Designing a nanobody against a Sutterellaceae rhodanese domain protein

The target is a rhodanese domain-containing protein from Sutterellaceae, possibly just one of its domains: MNLRIAAAAFSAVAMLCSSVYAQEPVNPQPATPLTYENPAYQKITPDVAKKMMEEGGVVVIDVREPNEYAEGHVKGAVNVPLSTLKPGVKLEAAPDLNQKVLVQCKSGVRAEKASKILVESGYKHVYNFYGTSQWPFGLVK

The starting nanobody, numbered sequentially along its chain, is: QVQLVETGGGLVQPGGSLRLSCTASGFTLSKYVTTWYRQAPGKQRELVAVINGLDDWTNYTDSVRGRFTISRDNTKNMVYLQMNSLKPEDTAVYYCNVQSGNSWGQGTQVTVSS

Structure prediction before any mutation:
Amino acid sequence: MNLRIAAAAFSAVAMLCSSVYAQEPVNPQPATPLTYENPAYQKITPDVAKKMMEEGGVVVIDVREPNEYAEGHVKGAVNVPLSTLKPGVKLEAAPDLNQKVLVQCKSGVRAEKASKILVESGYKHVYNFYGTSQWPFGLVK
Amino acid sequence: QVQLVETGGGLVQPGGSLRLSCTASGFTLSKYVTTWYRQAPGKQRELVAVINGLDDWTNYTDSVRGRFTISRDNTKNMVYLQMNSLKPEDTAVYYCNVQSGNSWGQGTQVTVSS
Repeated sequence: MNLRIAAAAFSAVAMLCSSVYAQEPVNPQPATPLTYENPAYQKITPDVAKKMMEEGGVVVIDVREPNEYAEGHVKGAVNVPLSTLKPGVKLEAAPDLNQKVLVQCKSGVRAEKASKILVESGYKHVYNFYGTSQWPFGLVK
Repeated sequence: QVQLVETGGGLVQPGGSLRLSCTASGFTLSKYVTTWYRQAPGKQRELVAVINGLDDWTNYTDSVRGRFTISRDNTKNMVYLQMNSLKPEDTAVYYCNVQSGNSWGQGTQVTVSS
């Protein structure tokens, strides 16, 4: 009887562990799809963006306005305000359309708009990594 | 309905191996960047491994580089994490995620203990 009780308790613990992650409504909350779907565009987390920056071969674009950039920005980011971007743009910092371009703003909204323009301009590898409000690795001036 | 499910966790001894699986339903994993994260008790969730859905680019956090391998099987709509040479420090709940972190799986417990 004690062994069956122990086995039942172990099973109950296992079921409890499984049910913890089945809590309504966090899961199965739908995966947030890309609001703009294109093979040249992906959203990535700040952690992934950081790894790409450490590996190198990327250009980082901050699409906020210049005063926001001056108050603090991601290290290595070049300021290219969304207000200056038009279809057909060729970024001075990324003249090669095959260049991996990481795009950010404050929260990711302006970055998505900028990313659409860059993809429409022919950039093949555009990554939205949200913005300074989600960036945990510090800002520079 | 879209969903991510992690499986393959368990109890292993130091030096052992486990293979975690991330299965997606309701969407195609290969269209997205897929990440493995882990969270140990009392710690923040941390990146473990990443695979780009479009070009198979991969990267790892330094503490697992050379021991863990992320891979995918597009025919099964699955991403894997092969974990070798496991250490007590690898004990955590492991999660797979797409895009941002708003689409977490339920997690799978990995415990590395004598």

All structures and effects on binding described here come from computation rather than experiment.

The first variant, N102E in CDR3, strengthens predicted binding. The asparagine only grazes target T32, and the glutamate has no consistent partner. The nanobody shifts, however, bringing its Y32, Y37 and S100 against target Q42, T45 and I44, respectively, while its L54 leaves Q42. The benefit may therefore be indirect. This variant becomes the parent sequence.

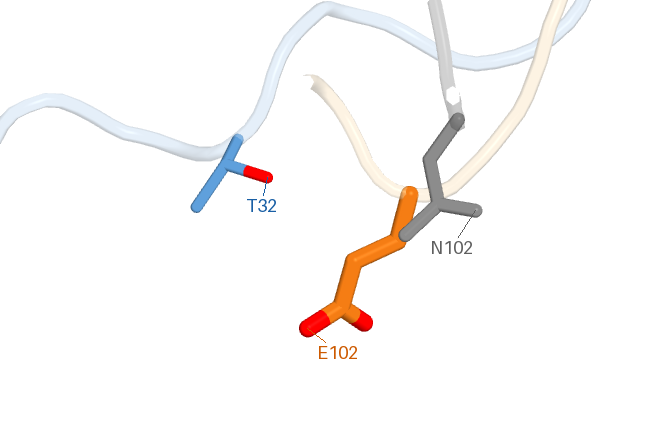
N102E near target T32, with the old side chain in gray, the new one in orange and the target in blue. Only one of the repeated predictions is pictured each time, with dashes for its possible hydrogen bonds; the discussion ignores those that don't recur across predictions.

With S100R/S103G, also in CDR3, predicted binding is much weaker. In the parent, S100 nestles against target K43, I44, T45 and Y130, hydrogen bonding to the T45 backbone and, through its own backbone, to Y130. Binder S103 touches target Q29. The variant cannot be placed reliably. Arginine may be too bulky for the serine's niche, but the two replacements cannot be judged separately.

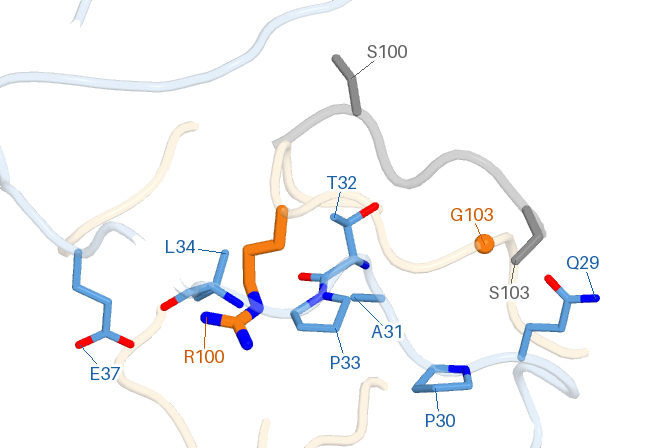
S100R/S103G laid onto the parent's pose, with target Q29 through L34 and E37.

S100E alone also weakens predicted binding sharply. Glutamate keeps contact with target T45 and Y130, but gives up K43, I44 and the serine's hydrogen bonds. The binder moves, and its framework Y37 stops packing against target T45. A long, charged side chain seems a poor fit where a small hydroxyl can approach the target backbone.

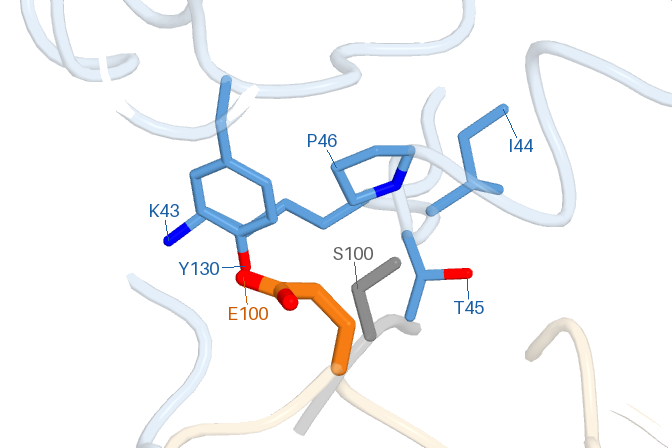
S100E beside target K43, I44, T45, P46 and Y130.

Replacements in CDR1 and CDR2, V33Y/L54Y, make predicted binding far weaker. The parent's V33 rests on target Q42 and I44 and forms a backbone hydrogen bond to Q42, while its L54 leans on target P39. No dependable pose emerges with the tyrosines. Either large ring could be crowding the interface.

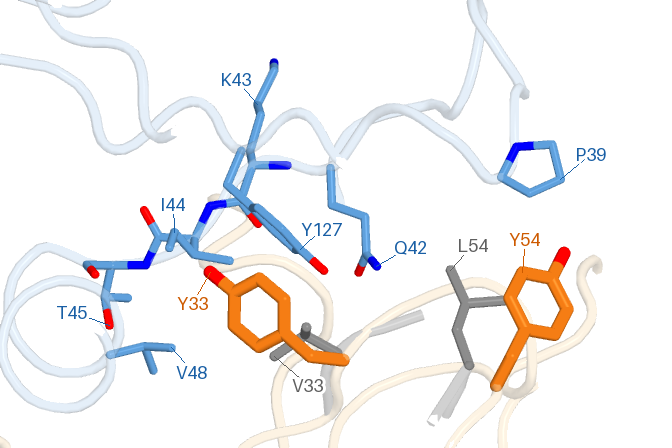
V33Y/L54Y laid onto the parent's pose, near target P39, Q42, I44 and V48.

Predicted binding is much weaker with N59H in CDR2. Like asparagine, histidine packs against target K51 and hydrogen bonds to E55, so the local contacts do not explain the drop. The pose changes, though. Binder K31 gains a salt bridge to target E37, but binder Y37 loses both its packing and its hydrogen bond with target T45, which may matter more.

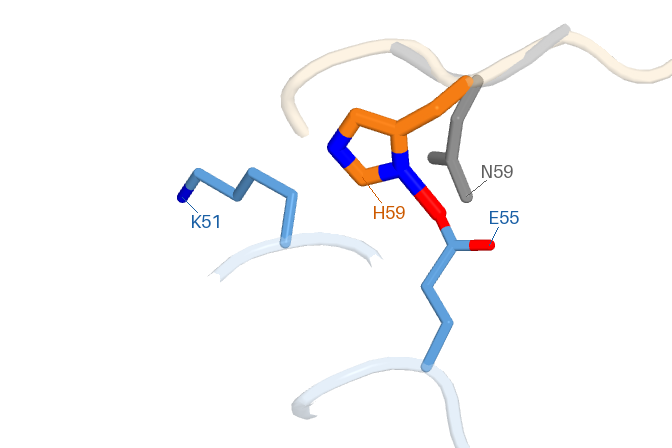
N59H with target K51 and E55, the parent laid onto the new pose.

K31T/G101L, in CDR1 and CDR3, gives stronger predicted binding. K31 only brushes target Q42, whereas T31 forms a backbone hydrogen bond with it. Neither glycine nor leucine at 101 holds a steady contact. As the nanobody resettles, its N52 hydrogen bonds to target Q42 and its Q99 to the target T45 backbone, although some packing is lost. These bonds may explain the gain, but neither replacement can be credited alone. Both enter the parent sequence.

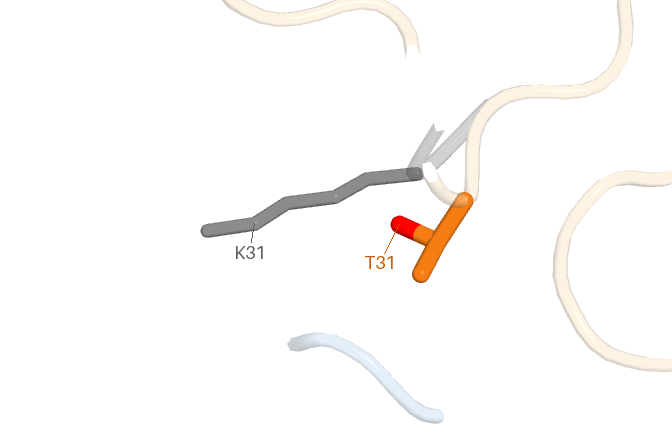
K31T with the parent laid onto the new pose and no target residue close enough to be drawn.

W57F in CDR2 leaves predicted binding far weaker. The tryptophan lies against K51, M52 and E55 on a target helix and hydrogen bonds to E55. Phenylalanine is smaller and has no ring NH to donate, and the variant finds no convincing pose. Aromatic character alone appears insufficient here.

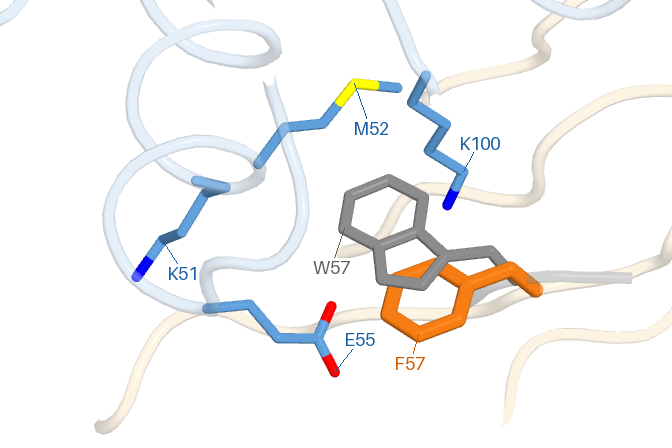
W57F laid onto the parent's pose, with target K51, M52, E55 and K100.

Elsewhere in CDR2, L54F greatly weakens predicted binding. In the current parent, the leucine only skims target P39, Q42, H125 and Y127, yet with phenylalanine the binder's placement becomes uncertain. Such light contacts hardly account for the loss, though a rigid ring may not fit among these neighbors.

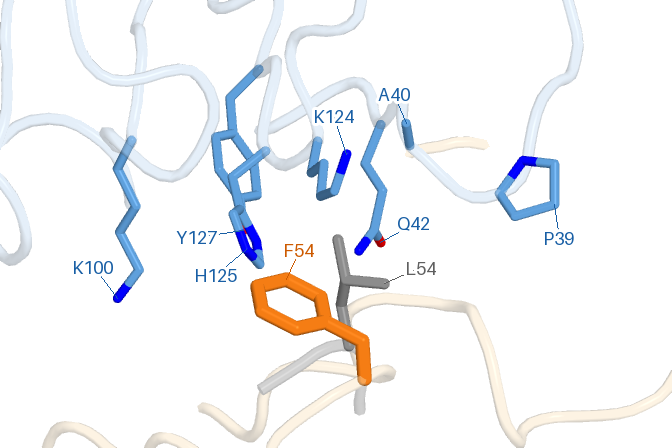
L54F laid onto the parent's pose, among target residues including P39, Q42, H125 and Y127.

For W57L, predicted binding is much weaker, and there is no trustworthy pose. Leucine is hydrophobic, but it lacks the tryptophan's broad face for covering target K51 and M52 and cannot reproduce its hydrogen bond to E55. Together with W57F, this suggests that the site needs the indole's size, its donor or both.

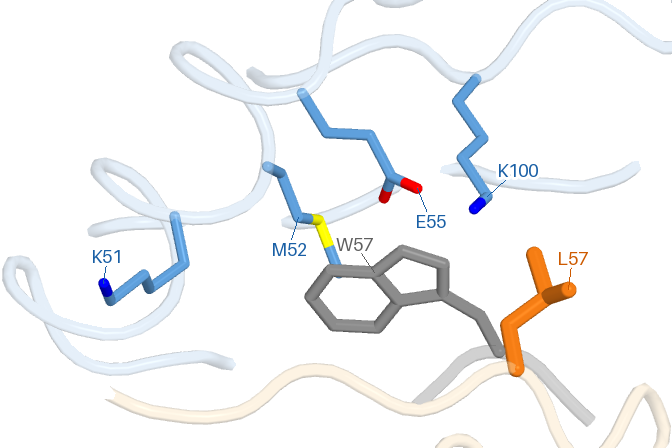
W57L laid onto the parent's pose, with target K51, M52, E55 and K100.

The CDR2 replacement D55Y also makes predicted binding far weaker. The aspartate forms a salt bridge with K100 in a target loop. Tyrosine removes the negative charge and adds bulk, and the complex can no longer be modelled with confidence. The charge pair probably helps hold this loop of the binder in place.

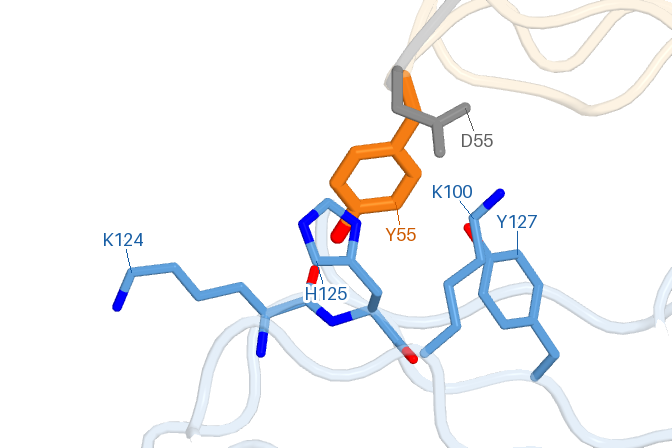
D55Y laid onto the parent's pose, with target K100, K124, H125 and Y127.

V33G in CDR1 gives weaker predicted binding. Valine's packing on target Q42 and I44 and its backbone hydrogen bond dwindle to a faint touch on Q42. Binder T31 and N52 also lose their hydrogen bonds to that glutamine, and new contacts from binder G53 and L54 apparently do not compensate. A compact, branched side chain seems to suit this target strand, filling space and restraining the backbone.

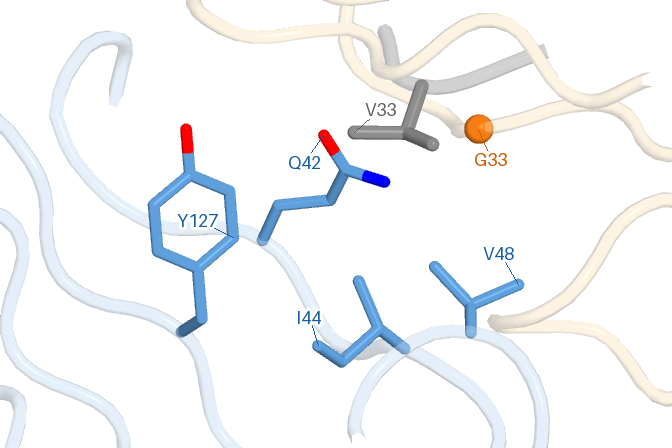
V33G with target Q42, I44, V48 and Y127.

With L54Q, predicted binding falls steeply. The pose shifts, and of the leucine's glancing contacts with target P39, Q42, H125 and Y127, glutamine retains only H125. Since both a polar side chain and an aromatic one fare badly, leucine's shape and nonpolar surface may matter more than its contacts suggest.

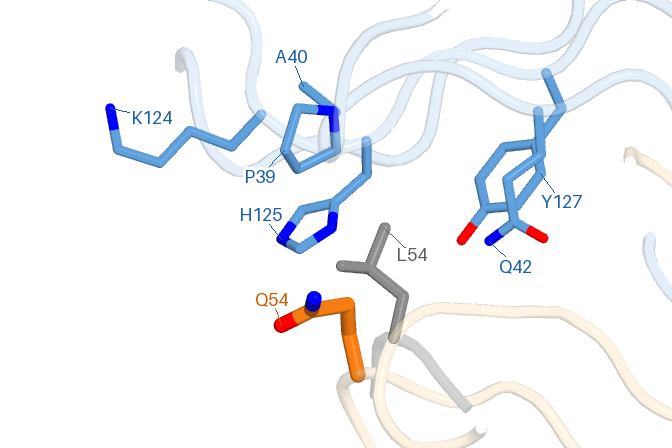
L54Q with target P39, A40, Q42, K124, H125 and Y127.

N52F in CDR2 makes predicted binding stronger. The asparagine's hydrogen bonds to target Q42 and Y127 give way to phenylalanine packing against V48, M52 and Y127. Covering this hydrophobic patch is plausibly worth more than the lost bonds. The pose also adjusts: binder T31 meets target P39, binder S100 hydrogen bonds to target Q42, and binder E102 now forms a salt bridge with target K43. F52 joins the parent sequence.

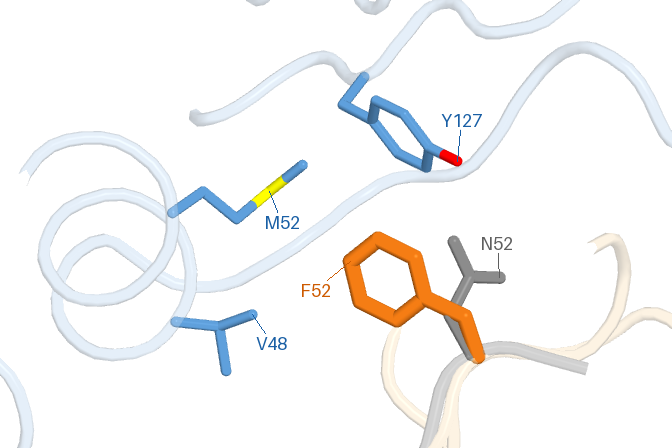
N52F with target V48, M52 and Y127, the parent laid onto the new pose.

In CDR3, Q99M/S100D weakens predicted binding considerably. The parent's Q99 packs on target I44 and T45 and hydrogen bonds to the side chain and backbone of T45, while its S100 bonds to target Q42 and the K43 backbone. In the shifted variant, M99 touches target T45 and Y130, and D100 touches target L34 and K43, but those hydrogen bonds are gone. Their loss is a likely cause, though each replacement's share is unknown.

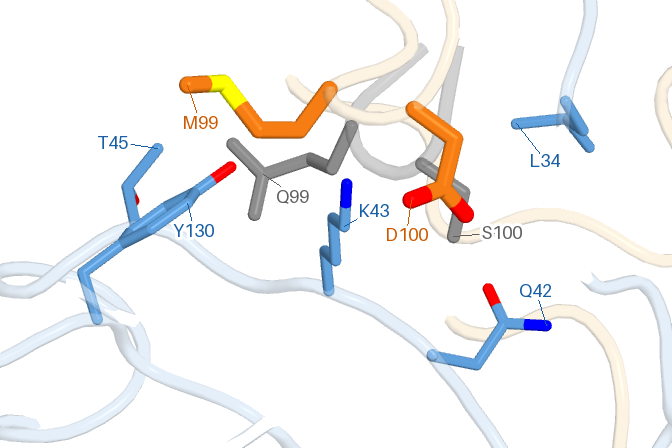
Q99M/S100D with target L34, Q42, K43, T45 and Y130, the parent laid onto the new pose.

Predicted binding is weaker with F52H. Histidine still packs against target M52 and Y127 and adds a hydrogen bond to Y127, but it loses phenylalanine's contact with V48. Binder T31 and L54 also stop packing on target P39. As with asparagine, hydrogen bonding here seems less valuable than nonpolar coverage.

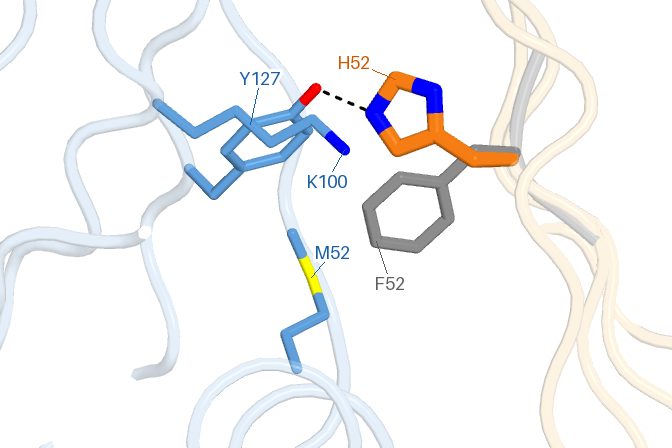
F52H with target M52, K100 and Y127, the parent laid onto the new pose.

The best design carries K31T/N52F/G101L/N102E. It has a confidently modelled interface and much stronger predicted binding than the starting nanobody: QVQLVETGGGLVQPGGSLRLSCTASGFTLSTYVTTWYRQAPGKQRELVAVIFGLDDWTNYTDSVRGRFTISRDNTKNMVYLQMNSLKPEDTAVYYCNVQSLESWGQGTQVTVSS

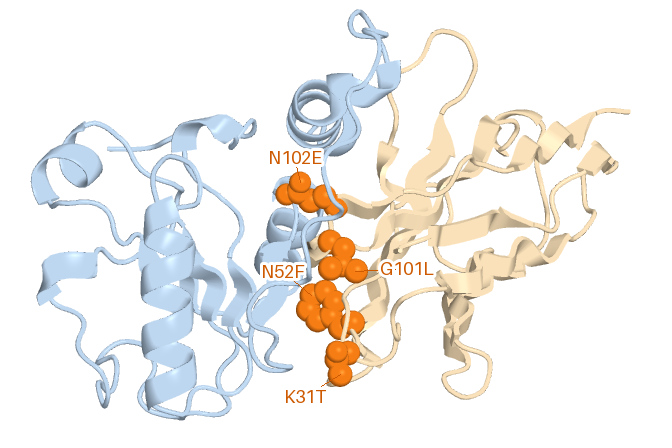
The final complex, with the target in pale blue, the binder in pale orange and the changed side chains as orange spheres.

Against this target, the predictions favor a hydrophobic ring at binder position 52, covering target V48, M52 and Y127, and tryptophan at 57, lying along the same helix and hydrogen bonding to target E55. Nearby, they favor the binder's D55 paired with target K100, leucine at 54 beside target P39, and asparagine over histidine at 59.

Along target Q42 to T45, the preference is for close packing and hydrogen bonds. The binder supplies compact V33, the T31 backbone, framework Y37, polar Q99 and small S100, with E102 reaching target K43 in the final pose. T31 and L101 are supported only as a pair.

The predictions argue against polar residues at binder position 52, smaller substitutes for W57, aromatic or polar replacements for L54, and trading the charge at 55 for a ring. They also disfavor stripping the side chain from position 33 or putting a larger, charged one at 100.